Interviewer: The target is a HIRAN domain-containing protein from Bacillota: MTKTTKSRLMTIANKLVGKGYNRRTAMLKAWVIAKAERLSVRIAGTSFNRRQSVLKAMESKPAVLKLKHESTNAADRNAVSLWAFPEGAKGFYRIGYLPKAVAYVIAPLLDKGETLSLDRLNIIDTNTAGFKLGARLMLAV

The starting antibody Fv, with heavy chain (HC) and light chain (LC) each numbered sequentially, is: VH: QITLKESGPTLVKPTQTLTLTCTFSGFSLNKGNIGVSWIRQPPGKALEWLASIYSYDRKVYNPSLKSRLTVTKDTSKNQVVLTMTNMDPVDTATYYCARNLPLFFDYWGQGTLVTVSS VL: DIQMTQSPSSLSTSVGDRVTITCRASQDIDDFLAWYQQKPGKAPKLLIYDADILHSGVASRFSGSGSGTDFTFTISSLQPEDVATYFCQQGLRSVPTFGQGTKLEIK

Designer: All structures and outcomes here are computed rather than measured, with each effect reflecting how a predicted interface is rated.

Interviewer: The first variant is LC F32D. What does that phenylalanine touch, and how does aspartate fare?

Designer: The starting design has no reliable placement on the target, so its contacts are unknown. The variant ranks lower and cannot be placed either. Losing an aromatic surface may matter, but no contacts confirm it. The start remains the running best.

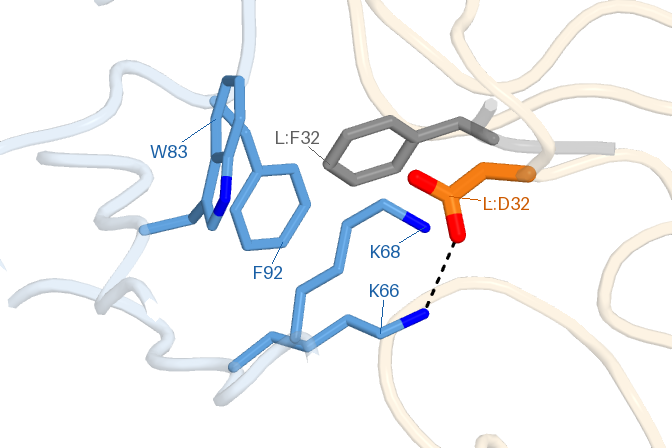
LC F32D is shown with the old side chain in gray, the new one in orange, and target K66, K68, W83 and F92 in blue. In every panel, a dashed line is a polar contact in that particular model; the text goes by what most predictions agree on, which may be fewer bonds.

Interviewer: What about HC R58E in CDR-H2 with HC L103I in CDR-H3, whose original contacts are also unknown?

Designer: That is a predicted loss, and neither edit is kept. One reverses a charge and the other moves a side-chain branch, but with the pose still uncertain, the cause is unclear.

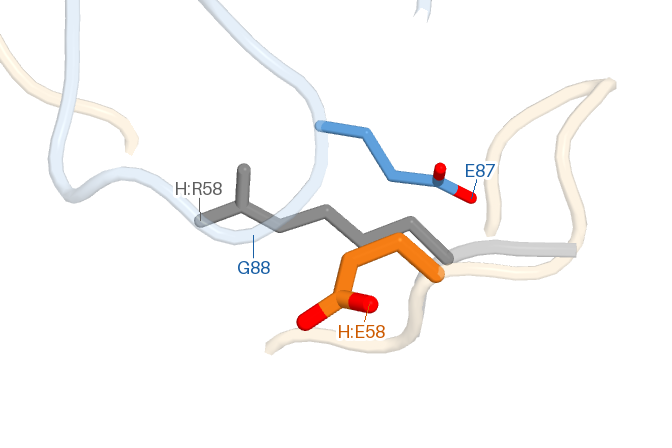
HC R58E is shown with target E87 and G88, the old binder laid onto the new pose.

Interviewer: And LC Y49N, at a framework tyrosine with no assignable contacts?

Designer: It ranks higher and becomes the running best. The complex now has a credible pose, although LC N49 makes no consistent contact with the target, so its contacts do not explain the gain.

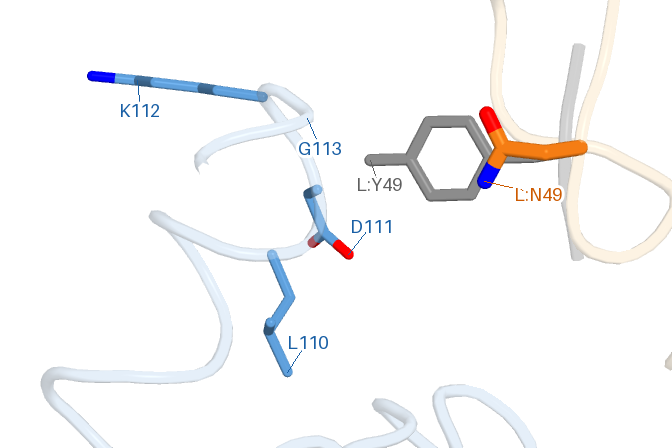
LC Y49N is shown with target L110, D111, K112 and G113.

Interviewer: On that background come LC D30S and LC F32P, both in CDR-L1. What do they replace?

Designer: LC D30 forms a salt bridge with target R94, and LC F32 rests against target K68, W83 and F92. The pair brings a large predicted loss and an uncertain pose. It removes a charge and a ring, and proline may distort the loop, but these possible causes cannot be separated.

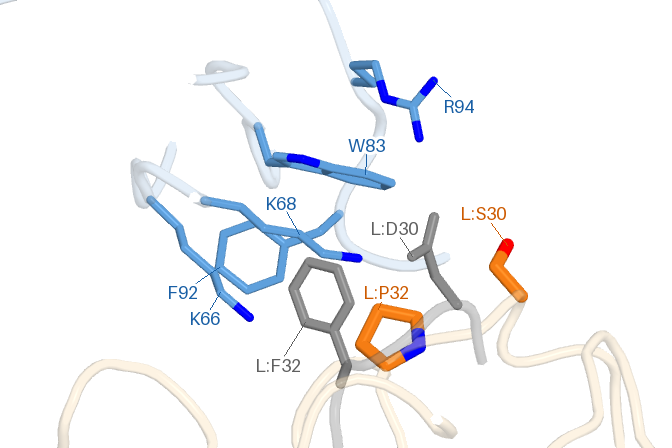
LC F32P and LC D30S are shown with target K66, K68, W83, F92 and R94.

Interviewer: How does HC R58K compare?

Designer: The arginine lies against target V64, F85 and E87 and hydrogen-bonds to the backbone of target F85 and P86. Lysine ranks far lower, with no dependable pose. Positive charge alone seems insufficient here, perhaps because lysine lacks arginine's broad, flat end for packing and hydrogen bonding.

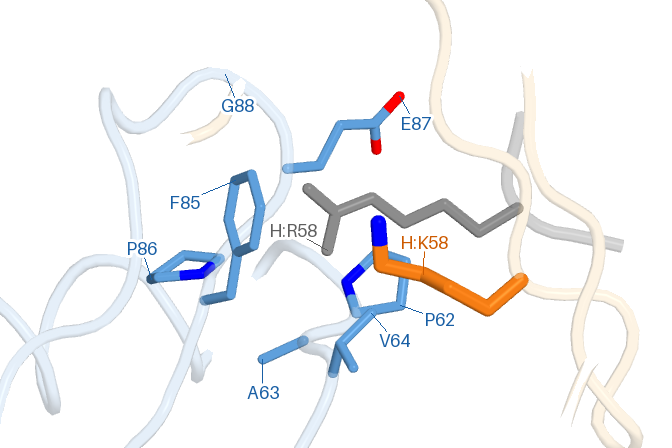
HC R58K is shown with target P62, A63, V64, F85, P86, E87 and G88.

Interviewer: What happens with HC I34T and LC F32Y together?

Designer: HC I34, in CDR-H1, only grazes target T115, while LC F32 meets target K68, W83 and F92. The predicted loss is large, and the binder is no longer placed reliably. Each edit adds a hydroxyl, which can be costly to bury without a partner, though neither can be blamed individually.

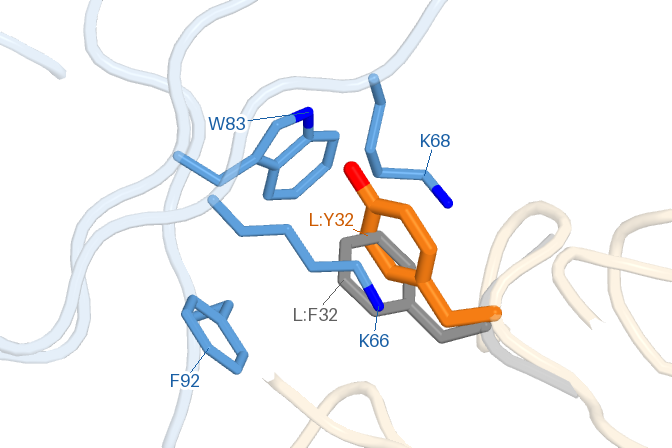
LC F32Y is shown with target K66, K68, W83 and F92, the variant laid onto the earlier design's pose.

Interviewer: Next is LC D50Q, in CDR-L2.

Designer: The aspartate makes salt bridges with target K66 and K68. Glutamine ranks lower and leaves the pose in doubt. A neutral amide probably cannot replace a negative charge beside two lysines. The running best still carries only LC Y49N.

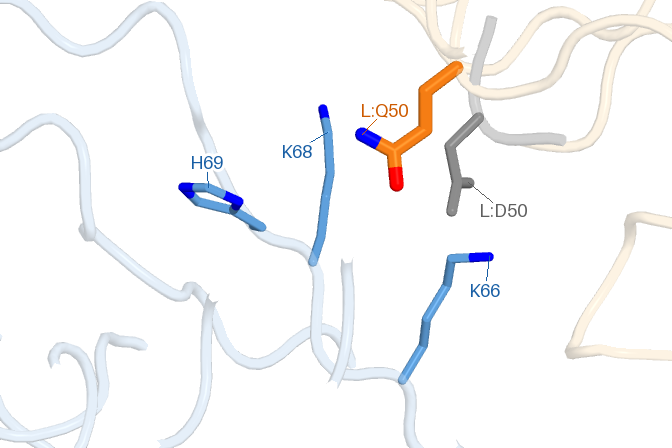
LC D50Q is shown with target K66, K68 and H69.

Interviewer: What about HC R58M with HC P102F?

Designer: HC R58 has its packing and backbone hydrogen bonds around target F85. HC P102, in CDR-H3, touches target V64 and F92, and its backbone hydrogen-bonds to target K66. This variant ranks far higher, and both edits carry forward.

HC M58 gives up the hydrogen bonds but spreads across target P62, A63, V64, F85, P86 and E87. HC F102 sits against target L65, K66 and F92. Elsewhere, HC V60 reaches target F85, and LC R93 contacts target Y93 and hydrogen-bonds to the backbone of target F92. A flexible, uncharged methionine plausibly suits this largely nonpolar patch, but the gain belongs to the pair.

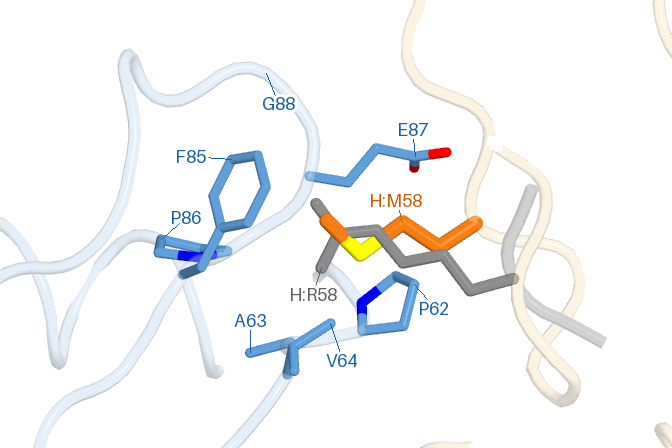
HC R58M is shown with target P62, A63, V64, F85, P86, E87 and G88.

Interviewer: Suppose HC F102P restores the proline, alongside LC R93G in CDR-L3.

Designer: That replaces the ring on target L65, K66 and F92, and the arginine engaging target F92 and Y93. The result is a predicted loss. HC P102 contacts only target V64, and LC G93 just brushes target K90 and G91. HC L103 also leaves target F85, while HC N33 shifts from target V64 to L118. Thinner coverage of the target's aromatic residues is a likely reason, and either edit could contribute.

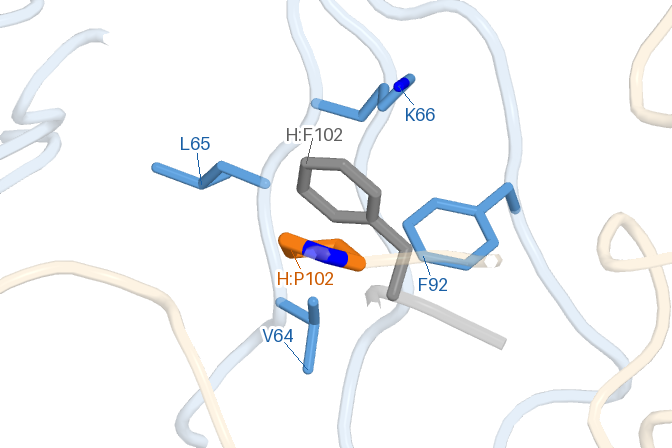
HC F102P is shown with target V64, L65, K66 and F92.

Interviewer: How about HC N33F with HC M58K?

Designer: HC N33, in CDR-H1, touches target V64 and hydrogen-bonds to the backbone of target L65, while HC M58 covers the patch around target V64 and F85. The variant ranks far lower and has no trustworthy pose. Phenylalanine's side chain cannot make that hydrogen bond, and lysine also fares poorly as a single edit at HC 58, so both are suspects.

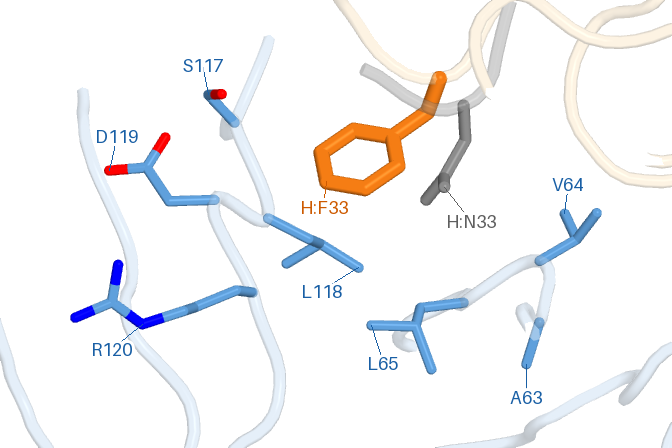
HC N33F is shown with target A63 to L65 and S117 to R120, the variant laid onto the earlier design's pose.

Interviewer: LC N49Y puts back the framework tyrosine, where asparagine has no lasting target contact. What follows?

Designer: The ranking is essentially unchanged, so LC N49 stays. Tyrosine hydrogen-bonds to the backbone of target G113 without evident benefit. The earlier advantage of asparagine apparently depends on the rest of the binder.

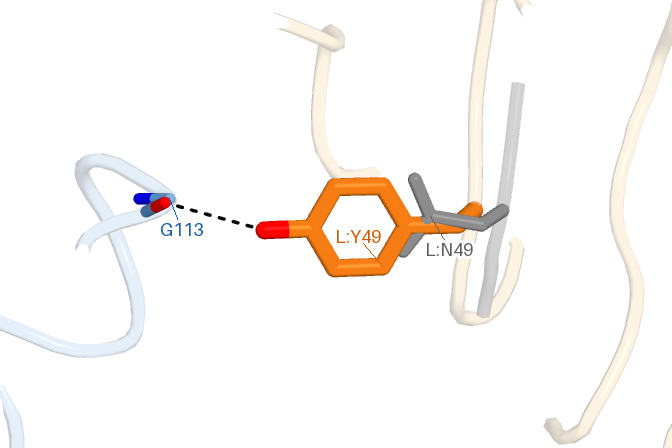
LC N49Y is shown with target G113.

Interviewer: What about HC G32L with HC F102G?

Designer: HC G32, in CDR-H1, has no regular partner, and HC F102 lies on target L65, K66 and F92. Together the edits give a predicted gain, making this the running best.

HC L32 nestles against target L65, L118, D119 and R120, with backbone-to-backbone hydrogen bonds to target L65 and L118. HC K31 gains a salt bridge to target D119, and HC N33 trades its earlier contacts for hydrogen bonds to the backbone of target L116 and L118. HC G102 only skims target V64 and F92, and LC D30 loses its bridge to target R94. Seating CDR-H1 along the target's strands probably outweighs those losses, though glycine may also help by making room.

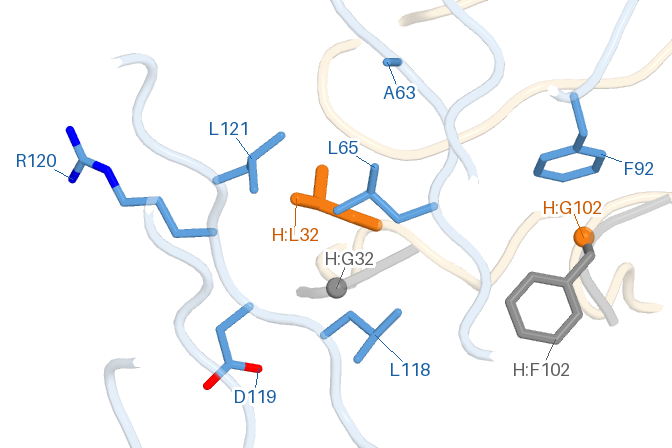
HC G32L and HC F102G are shown with target A63, L65, F92 and L118 to L121, the old binder laid onto the new pose.

Interviewer: And HC L32T with LC F32Y?

Designer: HC L32 holds those strand contacts, and LC F32 now touches target K66, K68, W83 and F92. A large predicted loss follows. HC T32 keeps just a hydrogen bond to the backbone of target L118, and HC N33 loses its bonds to the target backbone. LC Y32 retains the ring's partners, LC D30 regains target R94, and both LC D30 and LC L92 reach target W83. The contacts point to a loosened CDR-H1, but LC F32Y appears in another large loss too, so it may share responsibility.

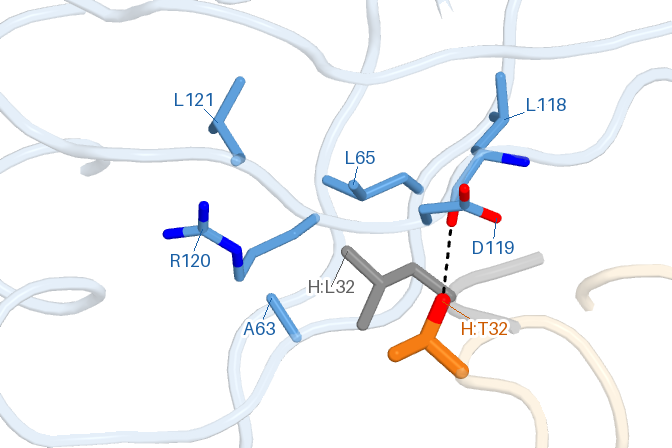
HC L32T is shown with target A63, L65 and L118 to L121.

Interviewer: What do HC L32K and HC M58V do?

Designer: The leucine lies along target L65 and L118 to R120, and the methionine spans target P62, A63, V64, F85 and E87. This variant ranks lower. HC K32 preserves the backbone hydrogen bonds and most of the packing, with HC K31 picking up packing on target D119 and LC D30 bridging to target R94 again. HC V58, however, reaches only target P62. Valine's short reach is a plausible cause, although the lysine is not cleared.

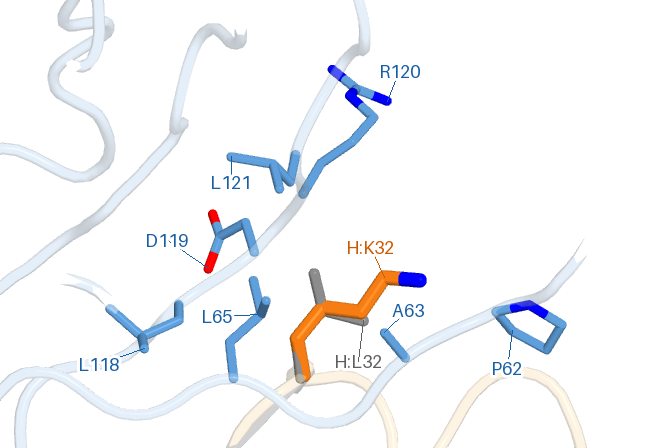
HC L32K is shown with target P62, A63, L65 and L118 to L121.

Interviewer: Which design ranks highest overall?

Designer: The one carrying HC G32L, HC R58M, HC P102G and LC Y49N relative to the start. It ranks far higher than the start, and its predicted interface is confident. Its sequence is: VH: QITLKESGPTLVKPTQTLTLTCTFSGFSLNKLNIGVSWIRQPPGKALEWLASIYSYDMKVYNPSLKSRLTVTKDTSKNQVVLTMTNMDPVDTATYYCARNLGLFFDYWGQGTLVTVSS VL: DIQMTQSPSSLSTSVGDRVTITCRASQDIDDFLAWYQQKPGKAPKLLINDADILHSGVASRFSGSGSGTDFTFTISSLQPEDVATYFCQQGLRSVPTFGQGTKLEIK

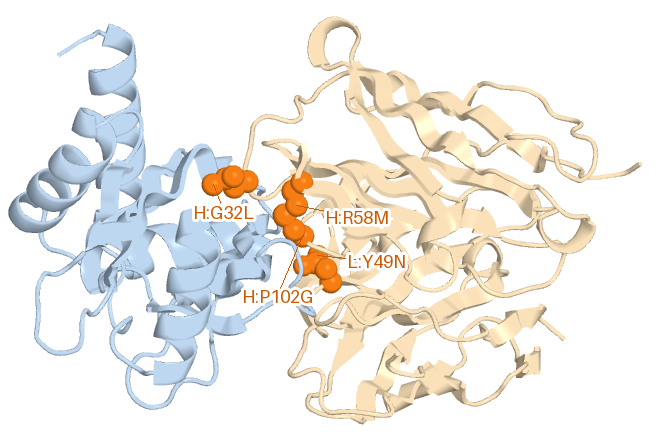
The whole final complex is shown with the target in pale blue, the binder in pale orange, and side chains that differ from the start as orange spheres.

Interviewer: So what does this target want from a binder?

Designer: The predictions favor a CDR-H1 that pairs with the backbone of target L65 and L118. Leucine at HC 32 supplies packing, flanked by a positive HC K31 for target D119 and a hydrogen-bonding HC N33. At HC 58 they favor a long, nonpolar side chain across target V64 and F85, with HC V60 and HC L103 also on target F85. HC 102 needs no bulk when HC L32 is present.

On the light chain, they favor phenylalanine at LC 32 against target W83 and F92, and acidic LC D50 and LC D31 by the target's K66 and K68 pair. LC L92, R93 and S94 add hydrogen bonds to the backbone of target K90 and F92.

They disfavor lysine at HC 58, aspartate at LC 32 and glutamine at LC 50. With less certainty, because the edits come in pairs, they also disfavor short or acidic side chains at HC 58, polar ones at HC 32, a ring at HC 33, proline or tyrosine at LC 32, and glycine at LC 93.